# Remodelling a minibinder against a flavodoxin-like domain

The target is a bacterial flavodoxin-like domain-containing protein, possibly just one domain of it.

Target sequence: MTFCCWFTRIPTWYYGEAQCDWDDFFPTLEEIDFNGKLVALFGCGDQEDYAEYFCDALGTIRDIIEPRGATIVGHWPTAGYHFEASKGLADDDHFVGLAIDEDRQPELTAERVEKWVKQISEELHLDEILNA

The starting 69-residue minibinder: EEILLSNGFPLDRFDYSDPDVLLEKLKKYISKASAGLIVADVKNKRVPVFGAAYSKDRVIMIEFDPKLQ

Modelled complex:
């Protein structure tokens, strides 16, 4: 129930009835041709309880779509995070996308999202799309 | 995105006349999702957005087309 409140058009479900769409989502991504596409990734993690797997979904998604032609934008600095390992790294200093930690750093989420959305609006050319 | 629609994921369509509305909507989905992606196709001028429930129980597809689709 509480985990569905952010959907604007989906009725709230109680726990137990929810289906894990992520098991269907990744195989579906493998069928999409991303050539000619710019893609910005985001994910969340817990840098303390899952320090060795911090925001691994970023890397999982990147590994599926990049061989299929996606150009990844929205790289985000690792500065300010305290984790041991992540599959979602682009290099030593950047994640391939935005990393959110609502468990350890919830007070930083609004600023991180605000800055990242401005960054990717330029990288994805969203101003050109929205003003056309 | 046609493939994702055919797989039965819920779709949330928003008709925007205002870029600020789009950006605020993206901020909302990003801050509540466990993971997702935002895809732009400059040639076709479409921005499909995927969001996921924080619990990883749900994926919702979001199609953003500023009133021309």

The site centres on the target's L38–C44 strand, which pairs with strand 2 of the binder. Target helices flank it, presenting W22 and F25 in one patch and V113, E114, W116 and V117 in another. All structures and changes in binding described here are predicted, not measured.

Each variant is built on the current lead, initially the starting design. Replaced residues always belong to the binder, and their contact partners to the target.

## 1. L26→Y + A40→V

Following L26→Y + A40→V, the binder is predicted to bind less tightly, and the starting design stays. Binder L26, in helix 1, only grazes target L126, while A40 pairs its backbone with target L38 and rests against L124. Both replacements add bulk, so crowding is plausible, but the variant cannot be placed reliably enough to tell.

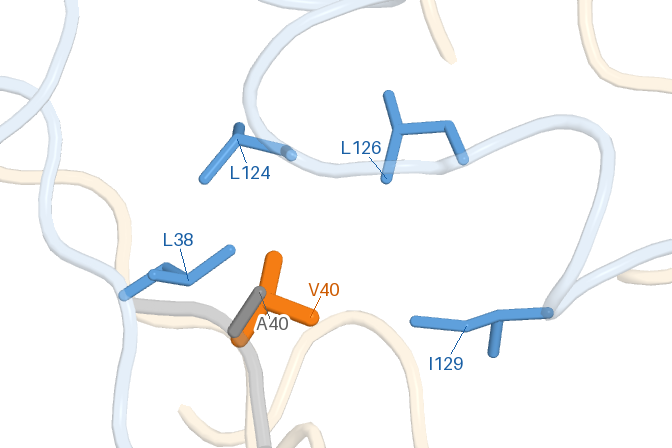
A40→V near target L38, L124, L126 and I129, with the old side chain gray, the new one orange and target residues blue. Dashes in these pictures mark polar contacts in a single prediction; some don't hold up in repeat predictions, and the text doesn't count them.

## 2. V42→L + A53→D

Predicted binding improves after V42→L + A53→D, making this the current lead. In the loop after strand 2, valine touches target L38, whereas the longer leucine reaches H125 and I129. Position 53 has no persistent contact either way. The new packing may explain the gain, though the binder also shifts and its N7 loses a hydrogen bond to target T28.

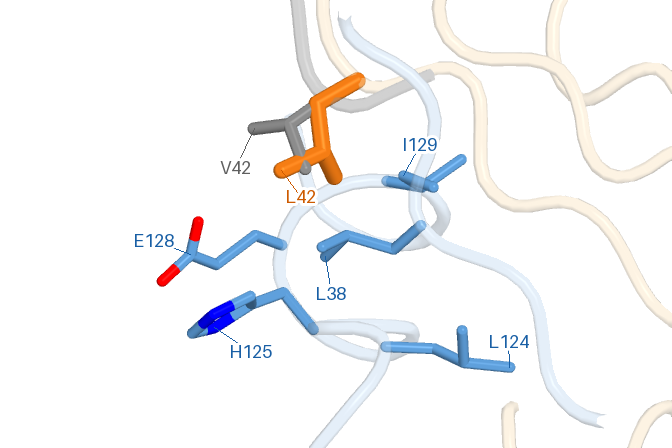
V42→L beside target L38, H125 and I129.

## 3. K45→Y + V59→I

K45→Y + V59→I makes the modelled binding far worse, and neither is kept. In the current lead, K45 on strand 3 touches target A132. V59 on strand 4 packs against target W6, C20 and F25 and pairs its backbone with C20. Isoleucine might overfill that spot, but no dependable complex emerges to separate the two effects.

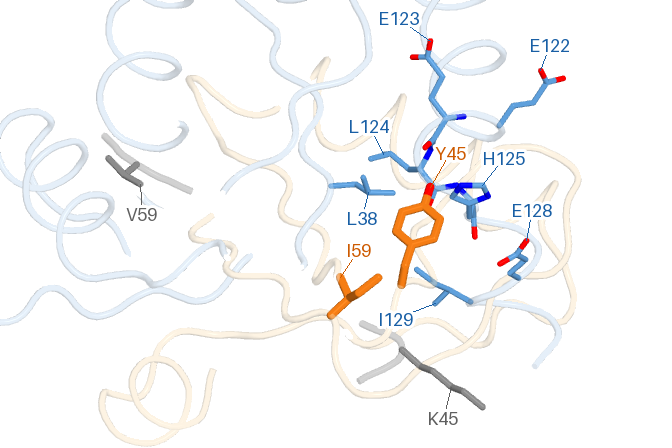
V59→I + K45→Y laid onto the earlier pose, with target L38, L124, H125 and I129.

## 4. P19→V + I38→L

Here P19→V + I38→L lowers predicted binding, so the lead stands. Position 19 in helix 1 still touches target L130. Leucine at 38 keeps the backbone bond to target A40 and the contact with L124, but loses F42 and W116 as the binder shifts. Isoleucine's shape may suit that aromatic surface better.

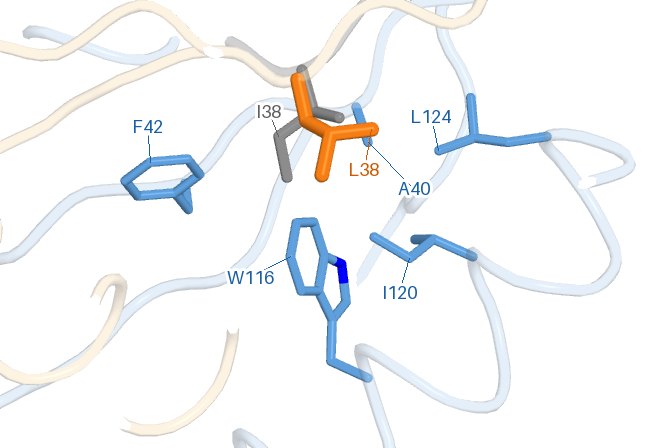
I38→L among target A40, F42, W116 and L124.

## 5. G36→H + K56→F

G36→H + K56→F seems highly unfavorable to binding in the prediction, and is dropped. Binder G36 hydrogen-bonds to the backbone of target F42, where there may be little room for a side chain. K56, in a loop, has no lasting target contact. The variant finds no convincing placement, so a clash remains an inference.

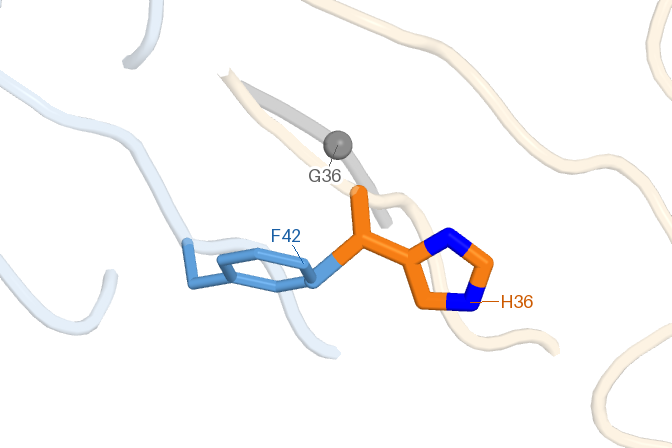
G36→H next to target F42.

## 6. L42→V + D57→K

Once L42→V + D57→K is introduced, the computed interaction weakens, and the lead is unchanged. The shorter valine keeps target I129 but loses H125, consistent with leucine's reach being useful. Position 57 on strand 4 reverses charge, yet only brushes target D21 before and after. The binder also shifts.

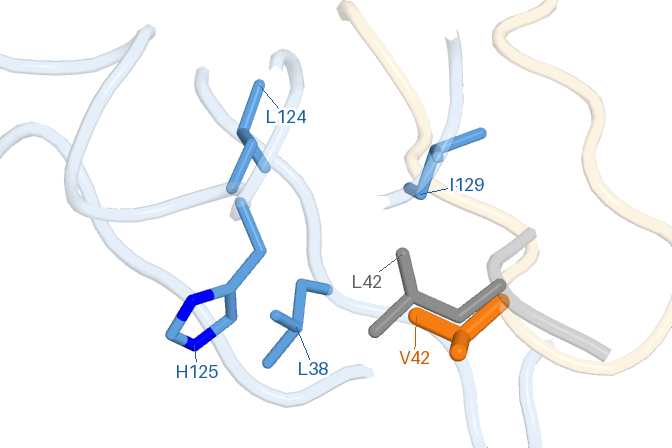
L42→V beside target L38, H125 and I129.

## 7. E1→Q + S31→L + A35→Q

With E1→Q + S31→L + A35→Q, the binder is expected to bind more tightly, and all three carry forward. Leucine in helix 1 packs against target V113, which serine scarcely reaches. On strand 2, glutamine exchanges alanine's glancing contacts for packing with target W22, G43 and C44. Position 1 has no stable partner. Better filling of space is a reasonable reading, although the pose moves too.

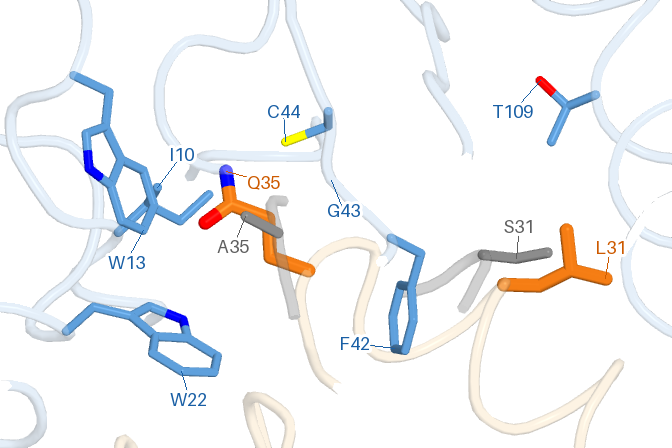
A35→Q + S31→L with target W22, F42, G43 and C44.

## 8. K27→H + S34→M + L42→Y

Predicted binding deteriorates sharply after K27→H + S34→M + L42→Y, and the lead stays. Histidine in helix 1 lacks lysine's salt bridge to target E114. Position 34 loses its backbone bond to target C44 and meets I100 and E102, while position 42 leaves target H125 and I129 for D21. This is a different binding arrangement, which cannot be pinned on one replacement.

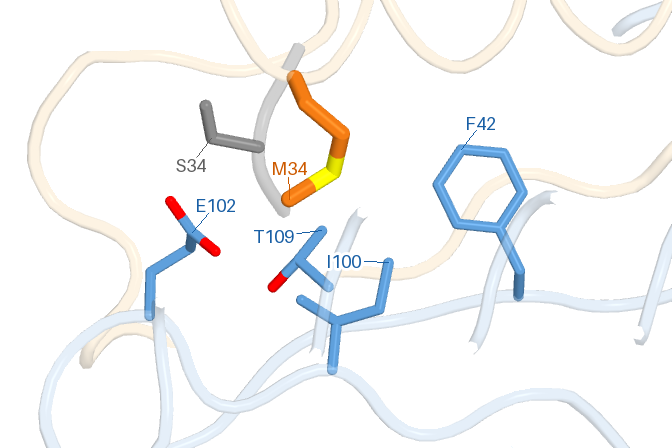
S34→M with the old binder laid onto the new pose, near target F42, I100 and E102.

## 9. G36→D + L37→V

G36→D + L37→V makes the design a far worse binder in the model, and is discarded. Aspartate brings bulk and charge to the pairing with target F42. Valine shortens a side chain that sits among target L29, V39, L41 and I61. Either could disrupt strand 2, and there is no trustworthy pose to decide between them.

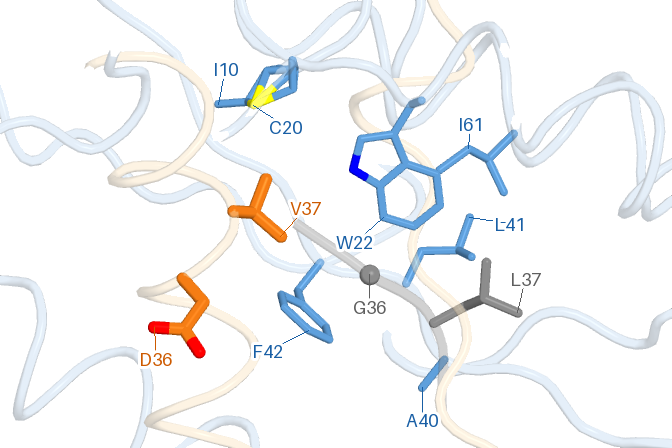
L37→V + G36→D laid onto the earlier pose, with target W22, L41, F42 and I61.

## 10. P19→L + A52→Y

Here P19→L + A52→Y raises predicted binding and becomes the current lead. Leucine retains proline's contact with target L130. On strand 3, tyrosine packs against target W22, which alanine hardly touches. Aromatic packing is an attractive explanation, though the leucine may contribute.

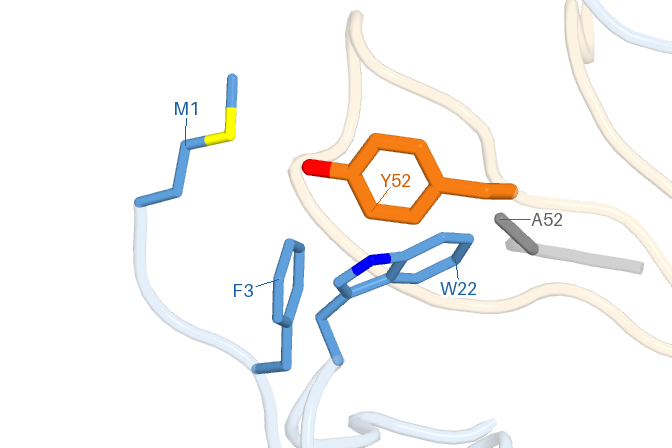
A52→Y near target M1, F3 and W22.

## 11. L19→G + I38→F

Placed in the current lead, L19→G + I38→F appears strongly unfavorable to computed binding, and is not kept. Glycine gives up target L130 and may loosen helix 1, whose L22 also loses target L126. Phenylalanine preserves position 38's contacts and adds target I120. Either that addition cannot offset the glycine, or the larger ring has its own cost.

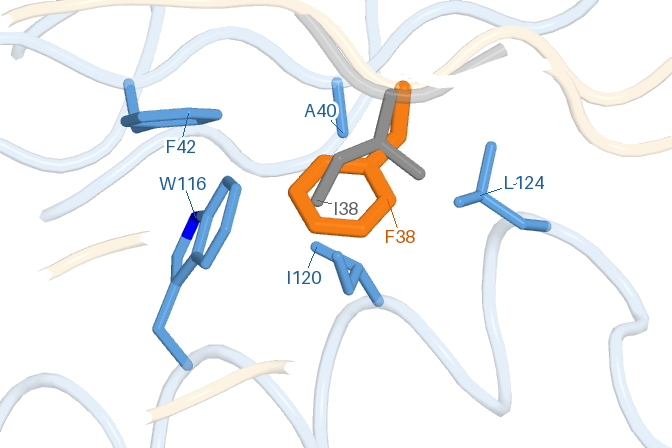
I38→F among target F42, W116, I120 and L124.

## 12. I30→M + M61→N

Once I30→M + M61→N is introduced, the predicted interaction strengthens, giving a new lead. Methionine in helix 1 meets the same target residues as isoleucine: F42, V113 and W116. Position 61 makes no sustained contact. Elsewhere, binder F50 gains target T28 and L29, and binder Y52 gains F25, while some other contacts lapse. Flexible methionine may let the binder settle better, but the local contacts do not explain the gain.

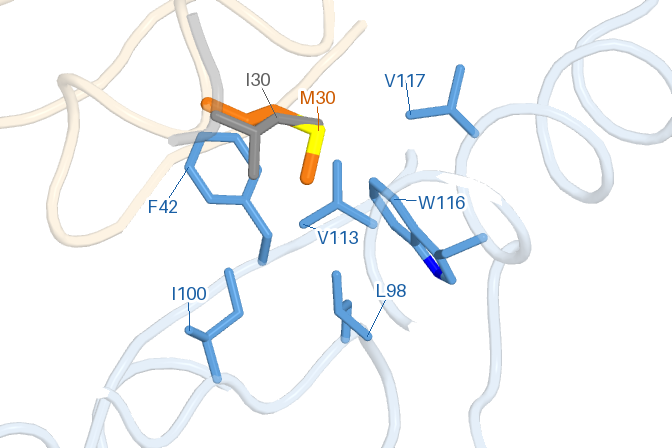
I30→M among target F42, V113, W116 and V117.

## 13. A40→K + L42→I + Y52→S

Following A40→K + L42→I + Y52→S, binding is predicted to be much weaker, and the lead holds. Lysine puts a long, charged chain where alanine meets target L124. Isoleucine changes the branching against target H125 and I129, and serine removes the ring lying on target D21, W22 and F25. All are plausible liabilities, but the variant has no reliable pose.

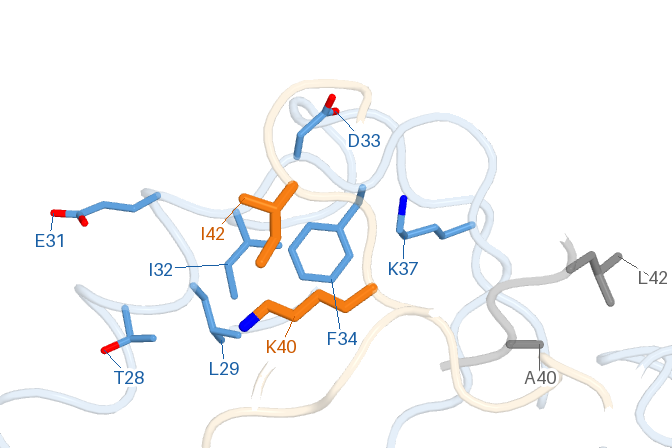
A40→K + L42→I laid onto the earlier pose, with target L29, I32, F34 and K37.

## 14. K27→I + K56→L

Computed binding deteriorates greatly after K27→I + K56→L, so neither carries forward. Isoleucine still packs against target V113, E114 and V117 but cannot form the salt bridge. Position 56 remains without a steady partner. The binder shifts, and its F50 and Y52 lose their recently gained contacts. The missing charge pair is a likely contributor.

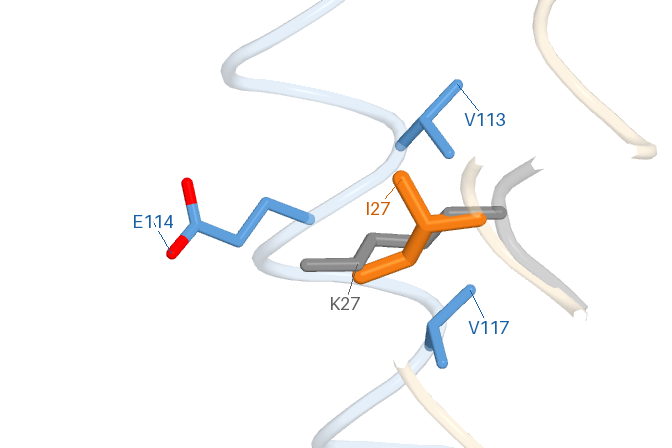
K27→I facing target V113, E114 and V117.

## 15. K27→I + D57→K

K27→I + D57→K makes predicted binding far worse, leaving the lead in place. Position 27 keeps only target V113, again losing the salt bridge. Lysine at 57 gives up target C20 and merely skims A18 and D21. As the binder shifts, its V59 loses a hydrogen bond to target D21, so both flanks may suffer.

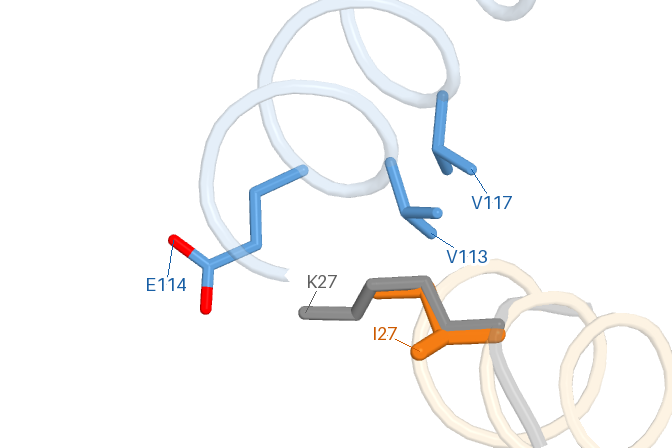
K27→I beside target V113, E114 and V117.

## 16. Y16→L + K27→I

Here Y16→L + K27→I lowers modelled binding steeply, and is set aside. Loop position 16 loses target L130, and in the shifted pose position 27 retains only V113. The same outcome with three different companions points toward K27→I, although it is never tested alone.

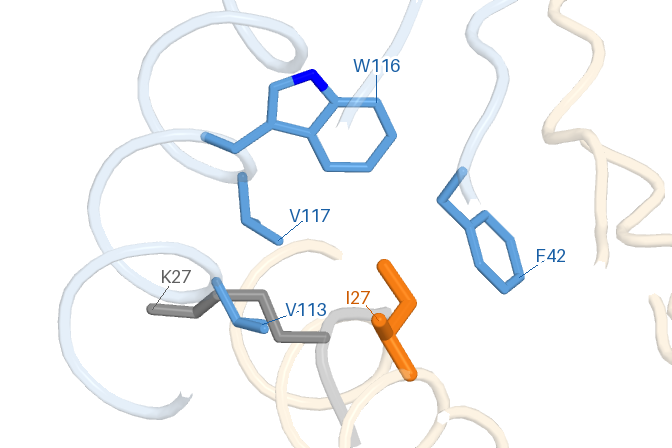
K27→I with the old binder laid onto the new pose, near target F42, V113, W116 and V117.

## 17. Y29→R + K56→L

Y29→R + K56→L looks very unfavorable to predicted binding, and the lead stays. Neither position 29 in helix 1 nor loop position 56 holds a steady target contact before or after, so contacts do not explain this. Every variant replacing K56 fares badly, which also cautions against blaming variant 14 wholly on position 27.

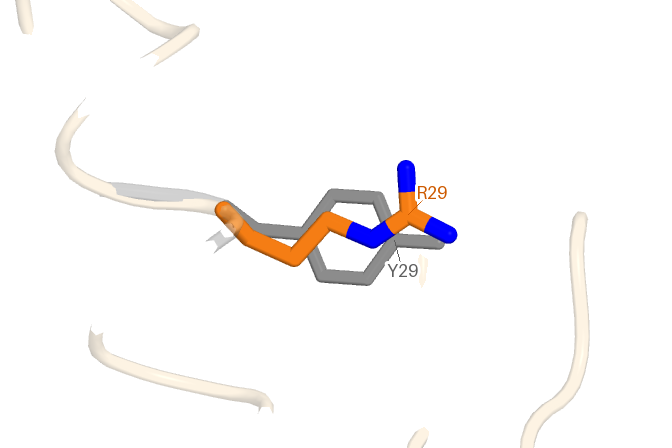
Y29→R, with no target residue close enough to draw.

## What the predictions favor

The best design is variant 12, predicted to bind far better than the start, with a confidently modelled interface. It carries E1→Q + P19→L + I30→M + S31→L + A35→Q + V42→L + A52→Y + A53→D + M61→N.

Its sequence: QEILLSNGFPLDRFDYSDLDVLLEKLKKYMLKASQGLIVADLKNKRVPVFGYDYSKDRVINIEFDPKLQ

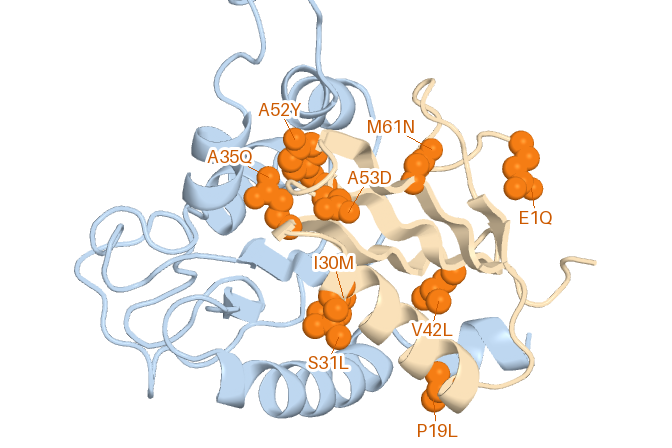
The final complex, with the target pale blue, the binder pale orange and side chains that differ from the start as orange spheres.

The predictions favor a binder strand whose positions 34, 36, 38 and 40 pair with target C44, F42, A40 and L38. Along it, they favor glycine at 36, alanine at 40, leucine at 37 and isoleucine at 38, with glutamine at 35 reaching target W22.

On helix 1, they favor lysine at 27 opposite target E114 and a hydrophobic side chain such as methionine at 30 against target F42, V113 and W116. Leucine at binder position 42 spans target H125 and I129, and tyrosine at 52 covers target W22 and F25.

They disfavor bulk or charge at binder positions 36 and 40, glycine at 19, loss of the salt bridge at 27 and, for unclear reasons, hydrophobic replacements at 56. Because every variant combines replacements, each preference for a single position remains an inference.